# Shaping a minibinder for a LytR/CpsA/Psr domain

The starting design is a helical minibinder of 93 residues that lays its third and fourth helices across the strands of its target, a LytR/CpsA/Psr regulator C-terminal domain-containing protein from Carbonactinospora thermoautotrophica. All structures and binding outcomes here are computed predictions, not measurements.

Target sequence: MSPRNTWGRRHQVTSLVTGGLLVLAACSGGSGSGTAACPAPRPASGDELARLPRGLDLTPVGTVTAVDVPQPGYLAVTVDAKGELPRLTAALSRALERAGYTIAGTEDGGVGADVFFTRGELTAGAAKLTPSKCPGRATITVTLSGPGSSPAP

Starting design: QSIEEESDIDILERLIREVRRFLRDGSGSLDELRRLLPDLRAGPGFKRFVRRLIARIESAPPEEKREIARQLLAILNFGLQEAEPRARARAAQ

The predicted pose of the binder on its target:
């Protein structure tokens, strides 16, 4: 197997990863009084939330809007959050640590942040935090692979 | 037909082999990791982070080097898992 490999940020523009889940906001009454033009995030269903690994509680960070399992052992989570990136990065790191993950490091990419995390030798993941078009909000995508990416039996 | 350049999968597998060799008996080469990393087309955040982990391994006390290398191994395996779905999705288009 020698496939071409374009999963990085440099090739995101040409990739077809549009299931990302930036919820394009329609103008509606939102939960925030300062952003009435931005709709409240649409929560993921209970069935989607059940796919999260045991102990990973992201409600202190924001609203989980999607949980996808593109293939076995690989999880993608989308979160809509209020706050500035440094505060959200800290909240996300605490949520991951409470769930038993180790924060391996963070990277500031100028317009966003990345958090890299592990659990043991076989589970690892990354979160990307990006400012939303809506002031004071951010979109967080968390991807995770390995045994710790699924609910415990 | 084969690709003219190494794919990220091939590069990641080589990086993983070097880290595993380092963990097994210390024989893996940090210089080889540094030489291979620029050929990876992964996003700049991932590459900066991996580069920092390599530097941390180099500068850490001996007892800490193995733990940091285990973290690097897990992150590289995650990178490989990220690369495989994109390659599969691209082939299906």
């Amino acid at each position: 197997m020698s496939p071409r490999n374009t999963w990085g940020r440099r090739h995101q523009v040409t990739s077809l990863v549009t299931g990302g889940l930036l919820v394009l906001a329609a103008c509606s009454g939102g939960s925030g009084s300062g952003t009435a033009a931005c709709p409240a995030p649409r929560p993921a269903s209970g069935d989607e939330l059940a796919r999260l690994p045991r102990g990973l509680d992201l409600t202190p960070v924001g609203t989980v809007t999607a949980v996808d399992v593109p293939q076995p052992g690989y999880l993608a989570v989308t979160v809509d959050a209020k706050g500035e990136l440094p505060r959200l990065t800290a909240a996300l790191s605490r949520a991951l640590e409470r769930a038993g993950y180790t924060i391996a490091g963070t990277e500031d990419g100028g317009v966003g942040a990345d958090v890299f995390f592990t659990r043991g030798e076989l589970t690892a993941g990354a979160a990307k935090l990006t400012p939303s078009k809506c002031p004071g909000r951010a979109t967080i995508t968390v991807t995770l692979s390995g045994p710790g990416s699924s609910p415990a039996p | 037909q084969s690709i003219e350049e190494e794919s990220d999968i091939d590069i990641l597998e080589r990086l993983i082999r070097e880290v595993r060799r380092f963990l097994r008996d210390g024989s893996g080469s940090l210089d080889e990791l540094r030489r291979l990393l620029p050929d990876l087309r992964a996003g700049p955040g991932f590459k900066r982070f991996v580069r920092r982990l390599i530097a941390r391994i180099e500068s850490a006390p001996p007892e800490e080097k193995r733990e940091i290398a285990r973290q690097l191994l897990a992150i590289l395996n995650f990178g490989l898992q990220e690369a495989e779905p994109r390659a599969r999705a691209r082939a299906a288009q």

On the binder's helix 3, Phe49 rests against target Ala104, Gly105, Glu107 and Phe116, while Arg48 and Arg52 form salt bridges with that same glutamate. On helix 4, Ile75 meets target Phe116 and Thr118, and Phe78 covers target Ala124, Gly125, Ala126 and Thr143. Binder Arg70, Glu82 and Arg88 add polar links.

Every swap is made in the binder. Each variant is compared with the baseline, the best design so far, and its swaps carry forward only if it ranks higher.

## Helix 1, the tail and the loop before helix 3

What does p.Leu12Ala do in helix 1? The variant ranks lower. Neither side chain keeps up contact with the target, yet the binder settles differently. Leucine often helps hold helices together, so trimming it may loosen the fold that presents the binding face.

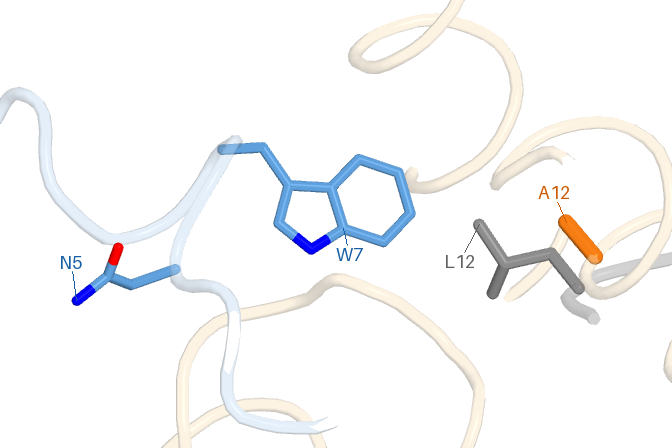
The p.Leu12Ala swap near target Asn5 and Trp7, with the old side chain in gray, the new one in orange and target residues in blue. Only one of the repeated predictions is pictured each time, with dashes for its possible hydrogen bonds; the discussion ignores those that don't recur across predictions.

How does p.Gln93Tyr fare at the C terminus? It ranks below the baseline. The binder moves on the target, but neither glutamine nor tyrosine has a lasting partner there, so the contacts leave the drop unexplained.

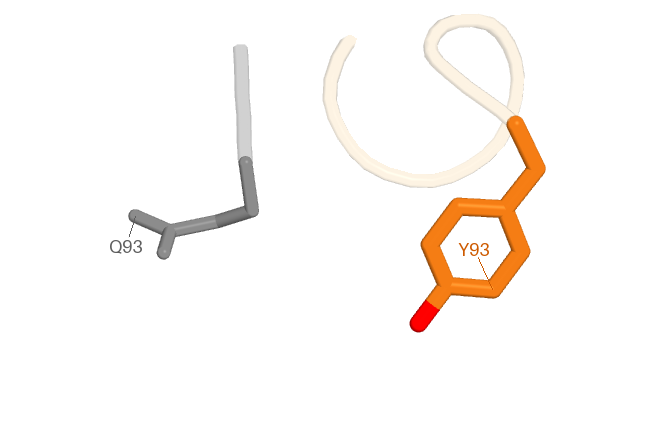
The p.Gln93Tyr swap, with the old binder laid onto the new pose and no target residue near enough to draw.

What comes of p.Ala42Tyr, in the loop before helix 3? The ranking is about the same. Like the alanine, the tyrosine makes no persistent contact with the target, so the ring seems to add bulk without adding interface.

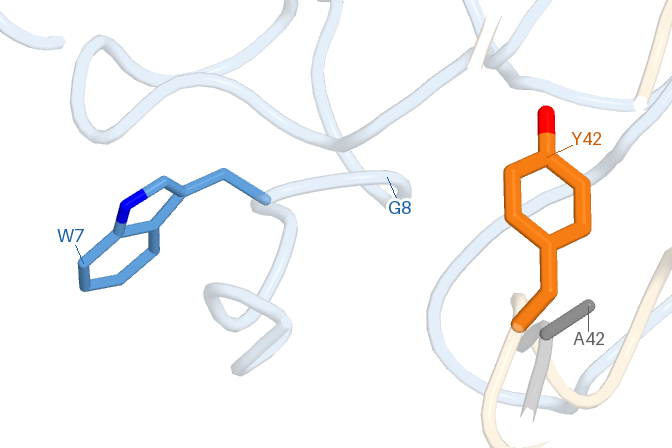
The p.Ala42Tyr swap, with target Trp7 and Gly8.

## Helix 4 along the strands

What happens when p.Glu4Asp in helix 1 comes together with p.Gln81Lys in helix 4? This variant ranks higher and becomes the baseline. Position 4 has no regular target contact in either form. Lys81 leans on target Ser145, as the glutamine did, and the binder's placement shifts. Lysine's long, flexible chain may suit that spot, but the gain cannot be assigned to either swap alone.

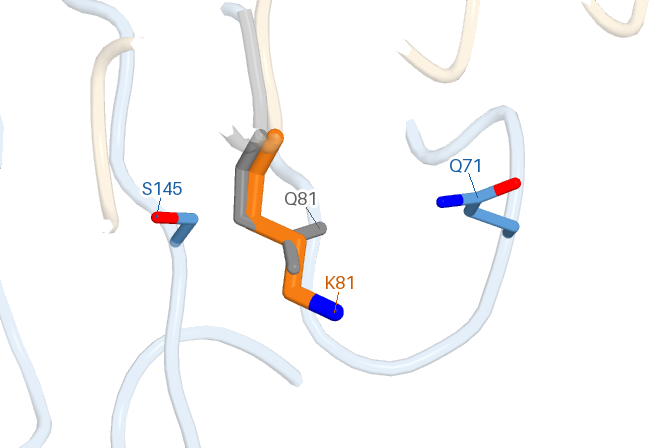
The p.Gln81Lys swap, with target Gln71 and Ser145.

Where does p.Ala74Pro, within helix 4, leave the design? It ranks lower. The binder's alanine only grazes target Thr118, Gly120, Glu121, Thr123 and Ala124, whereas the proline lies against target Tyr74 and Ser145 in a different binding arrangement. Proline lacks the backbone NH that a helix uses for hydrogen bonding, so it probably distorts a helix that carries much of the interface.

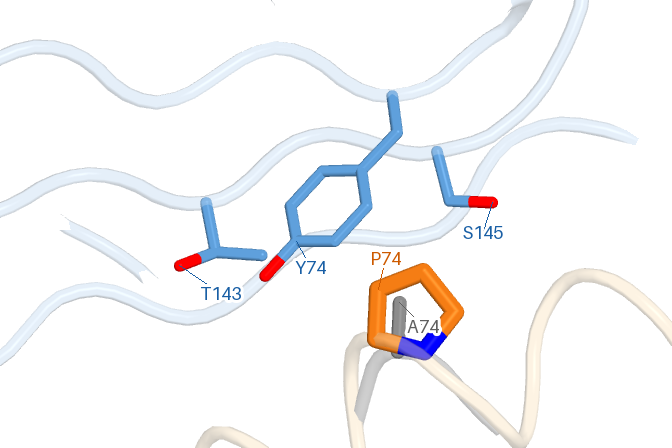
The p.Ala74Pro swap with target Tyr74, Thr143 and Ser145, the old binder laid onto the new pose.

## Helix 3 and its approach

How does the design respond to p.Gly43Glu, in the loop leading into helix 3? It ranks higher, and Glu43 joins the baseline. Glycine has no side chain to offer the target, but glutamate reaches target Lys128 and forms a salt bridge. Binder Arg56 also gains a hydrogen bond to the backbone of target Ala104. The new charge pair is the likeliest source of the improvement.

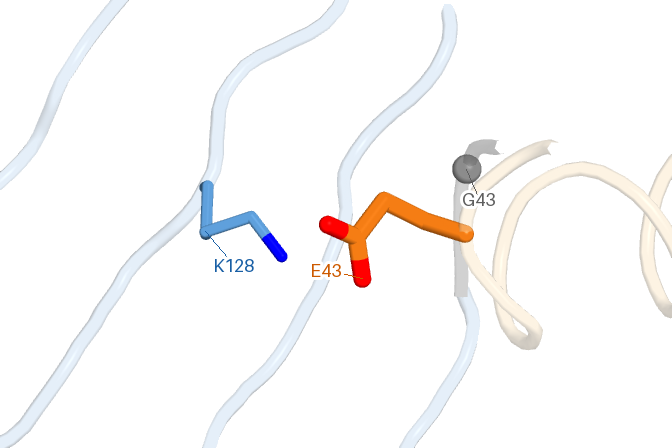
The p.Gly43Glu swap, with target Lys128.

What follows from p.Phe49Trp in helix 3? The variant ranks far lower. Tryptophan stays against target Gly105 and Phe116 and picks up Thr106, but gives up phenylalanine's contacts with Ala104 and Glu107. Binder Gln71 also comes away from target Ala104. The double ring may be too large to lie in the same place.

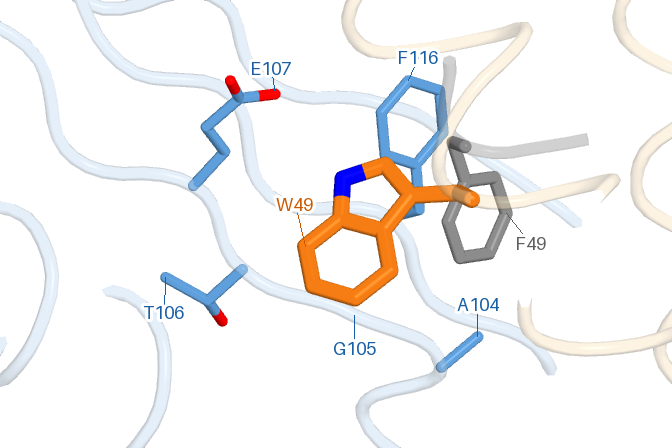
The p.Phe49Trp swap, with target Ala104, Gly105, Thr106, Glu107 and Phe116.

## Side chains along helix 4

What is the effect of p.Glu82Asp? The ranking hardly moves. The shorter acid still touches and hydrogen-bonds to target Tyr74, but loses glutamate's bond to target Thr143. Elsewhere, binder Pro85 comes to rest on target Tyr74, and binder Arg56 loses its bond to the target backbone. The bond to Thr143 appears dispensable, or else the new packing offsets its loss.

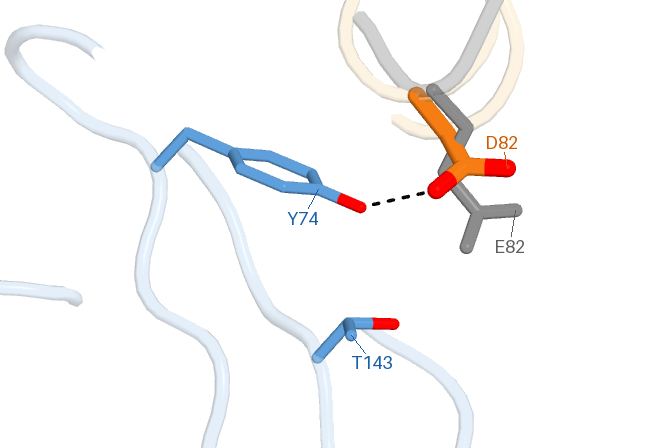
The p.Glu82Asp swap, with target Tyr74 and Thr143.

What about p.Ile75Arg, midway along the helix? This one ranks far below the baseline. Isoleucine sits against target Thr118, while with arginine the binder cannot be placed on the target with any confidence. There are no reliable new contacts to read, but a long, charged side chain is plausibly a poor match for this uncharged patch.

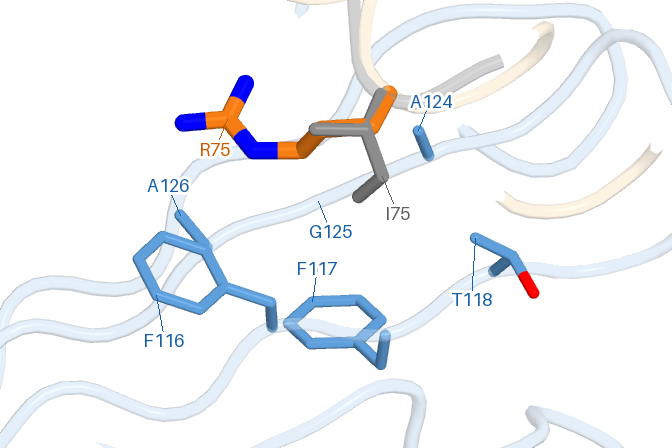
The p.Ile75Arg swap, with target Phe116, Phe117, Thr118, Ala124, Gly125 and Ala126.

How does p.Arg70Lys compare? It ranks about level with the baseline. Lysine lies along target Glu121 and forms a salt bridge with it, just as arginine does. A positive charge on a long side chain seems to be enough here.

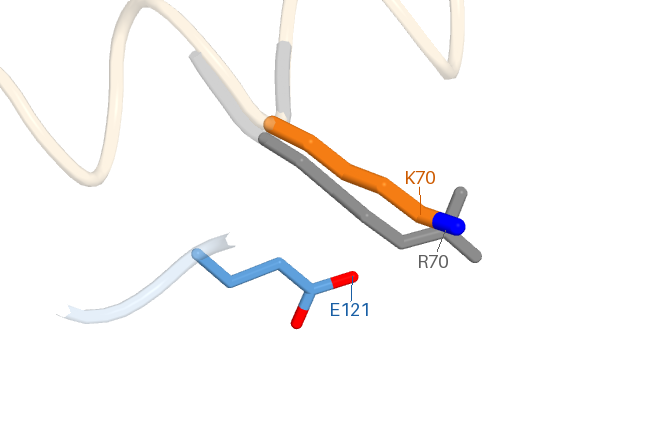
The p.Arg70Lys swap, with target Glu121.

## Around target Ala104, Glu107 and Phe116

What results from combining p.Phe46Gly in helix 3 with p.Gln71Tyr in helix 4? The pair ranks far lower. Phe46 presses against target Phe116, which glycine only brushes. Binder Tyr71 keeps the glutamine's contact with target Ala104 but trades Thr118 for Thr102.

The binder also repositions. Its Ala74 now meets target Thr118, but it loses the Glu43 salt bridge, the packing of Arg70 against target Glu121, and the hydrogen bond from Arg88 to the target's own Gln71. Removing an aromatic contact, putting flexible glycine in a helix and adding bulk at position 71 could each contribute, and this variant cannot separate them.

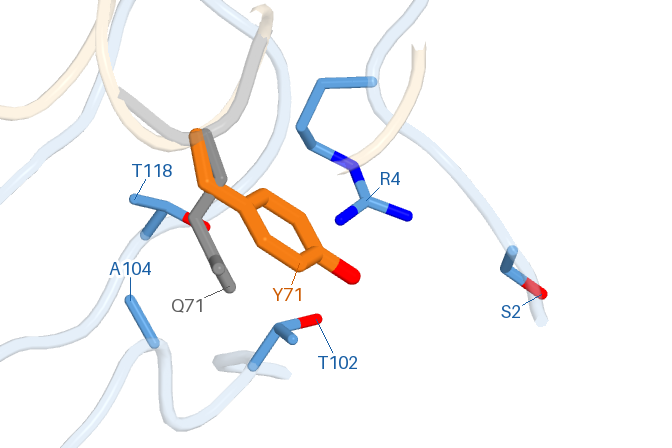
The p.Gln71Tyr swap with target Ser2, Arg4, Thr102, Ala104 and Thr118, the old binder laid onto the new pose.

How do p.Glu43Met in the loop and p.Arg48Ile in helix 3 fare together? They rank lower than the baseline. Methionine drops the salt bridge to target Lys128 and finds no replacement. Isoleucine merely skims target Glu107, where arginine made a salt bridge. Nonpolar side chains seem ill suited to these charged partners, though each swap's share of the loss is unknown.

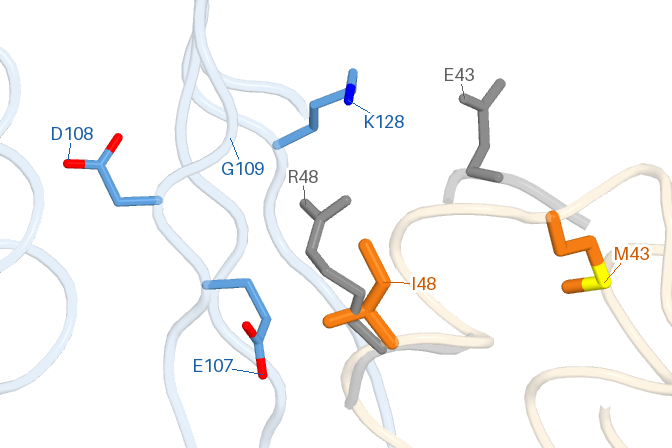
The p.Arg48Ile and p.Glu43Met swaps, with target Glu107, Asp108, Gly109 and Lys128.

What does p.Phe49Tyr make of the same face? It ranks much lower. Tyrosine keeps phenylalanine's contacts with target Ala104, Gly105, Glu107 and Phe116, and even adds a hydrogen bond to the Ala104 backbone, while binder Arg56 loses its bond to that backbone. The contacts alone do not explain so large a fall, since p.Glu82Asp loses the Arg56 bond at no evident cost. Taken with the tryptophan result, it suggests a site that tolerates little extra bulk or polarity.

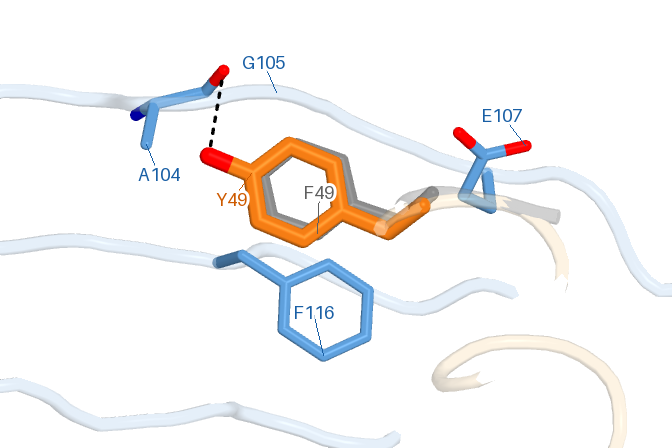
The p.Phe49Tyr swap, with target Ala104, Gly105, Glu107 and Phe116.

## Across the rim and center of the site

What happens with p.Pro85Val, toward the end of helix 4? The variant ranks higher, making Val85 part of the baseline. Proline makes only glancing contact with target Gln71, whereas valine nestles against both Gln71 and Tyr74 of the target. Its branched, nonpolar side chain probably fills this edge better, and restoring a backbone NH may also steady the helix.

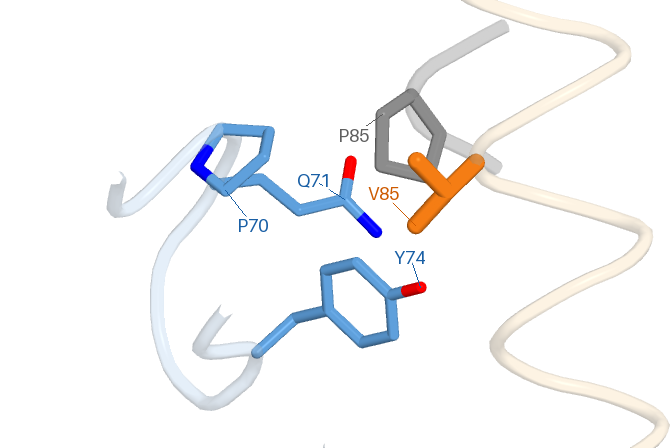
The p.Pro85Val swap, with target Pro70, Gln71 and Tyr74.

How does p.Gln1Ser play out at the N terminus? The ranking is essentially unchanged. Neither residue engages the target consistently, so exchanging one polar side chain for another probably leaves the interface as it is.

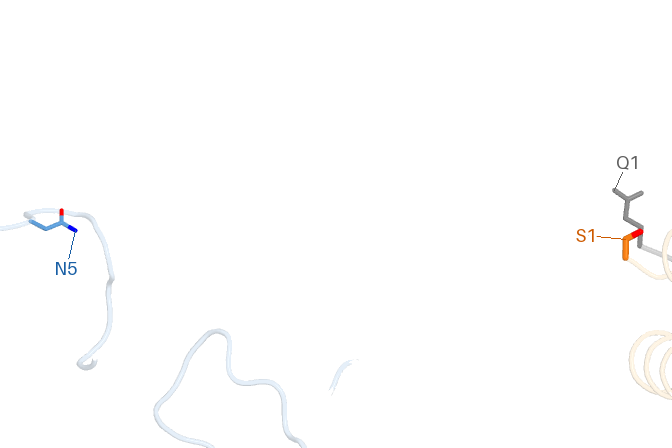
The p.Gln1Ser swap, with target Asn5.

What does p.Asn77Arg bring to helix 4? It ranks much like the baseline. Asparagine has no lasting target contact, and the longer arginine just reaches target Leu122. A light touch on a leucine, which offers no opposite charge, apparently counts for little.

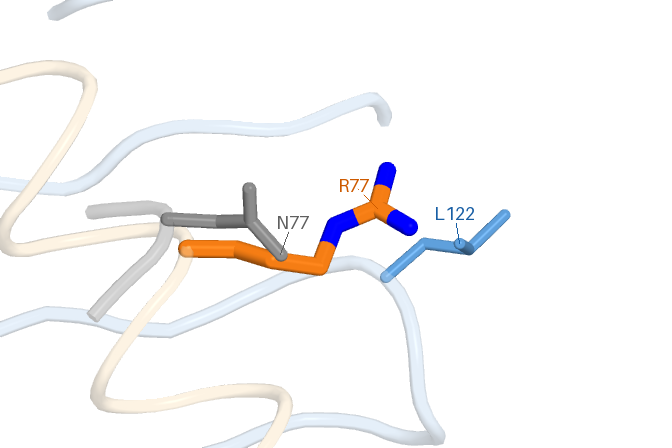
The p.Asn77Arg swap, with target Leu122.

Where does p.Phe49Leu land? It ranks about even with the baseline, so phenylalanine stays. Leucine holds on to target Ala104 and Phe116 but lets go of Gly105 and Glu107. Meanwhile, binder Gln71 and Ala74 gain contact with target Thr118, and binder Ile75 with target Ala104, which may compensate. Alongside tryptophan and tyrosine, this suggests that position 49 needs a nonpolar side chain of moderate size, with or without a ring.

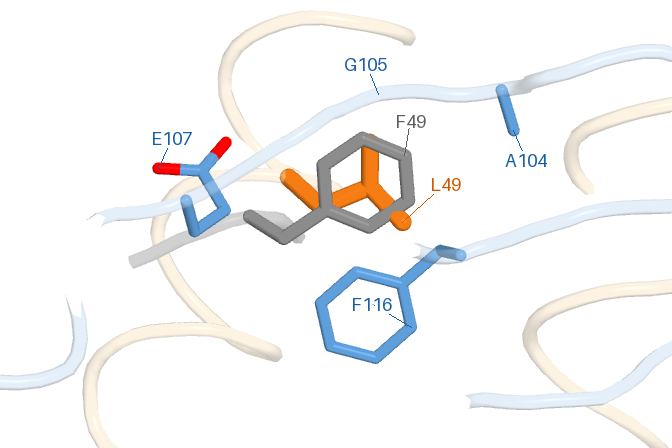
The p.Phe49Leu swap, with target Ala104, Gly105, Glu107 and Phe116.

And what of p.Pro44Arg, at the start of helix 3? It ranks neither clearly higher nor lower. Neither residue stays in touch with the target, and the helix's first turn seems to accept either.

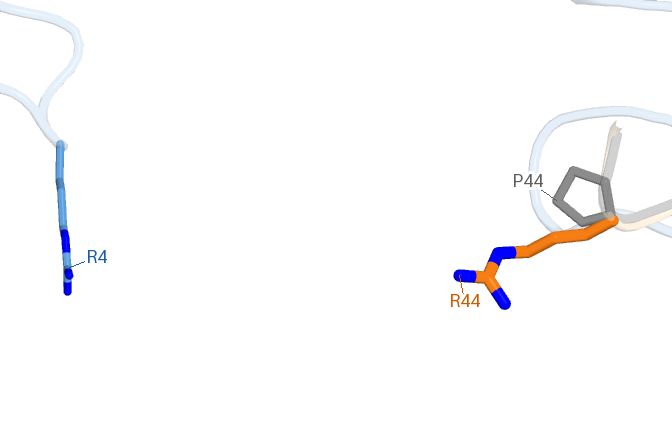
The p.Pro44Arg swap, with target Arg4.

## What this target wants from a binder

The best design overall carries p.Glu4Asp, p.Gly43Glu, p.Gln81Lys and p.Pro85Val. It ranks far higher than the starting design, and its interface is predicted with confidence.

Final design: QSIDEESDIDILERLIREVRRFLRDGSGSLDELRRLLPDLRAEPGFKRFVRRLIARIESAPPEEKREIARQLLAILNFGLKEAEVRARARAAQ

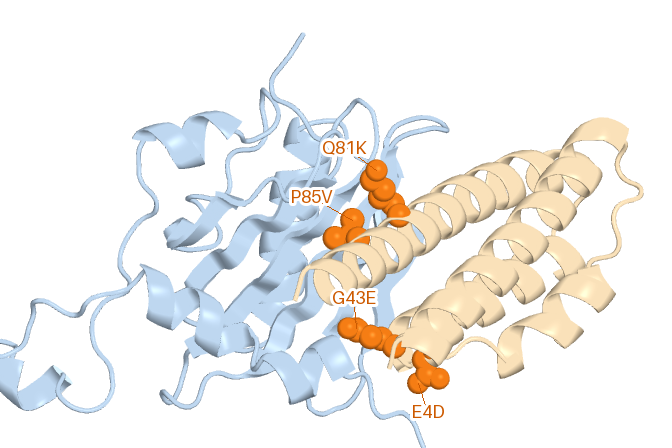
The whole final complex, with the target in pale blue, the binder in pale orange and side chains that differ from the start as orange spheres.

The predictions favor a nonpolar center laid across the target's strands. Binder Phe46 and Phe49 meet target Phe116, with Phe49 also covering Ala104 and Gly105, and leucine serves about as well at position 49. Binder Ile75 rests on target Thr118, and Phe78 spans target Ala124 to Ala126, Thr143 and Leu144, although no variant tests that ring.

Around the center, they favor complementary charges. Binder Arg48 and Arg52 pair with target Glu107, and arginine or lysine at position 70 pairs with target Glu121. An acid at binder position 43 pairs with target Lys128, despite the like charge of target Asp114 nearby.

At the far end of helix 4, the favored arrangement gathers around target Gln71 and Tyr74. Binder Lys81 and Val85 lie against both, either acid at position 82 hydrogen-bonds to the tyrosine, and Arg88 bonds to the glutamine.

The predictions argue against tryptophan or tyrosine at binder position 49, arginine at 75 and proline at 74. They also disfavor replacing Glu43 and Arg48 together with nonpolar residues, and combining glycine at 46 with tyrosine at 71. Even away from the interface, they favor keeping binder Leu12 over alanine and Gln93 over tyrosine.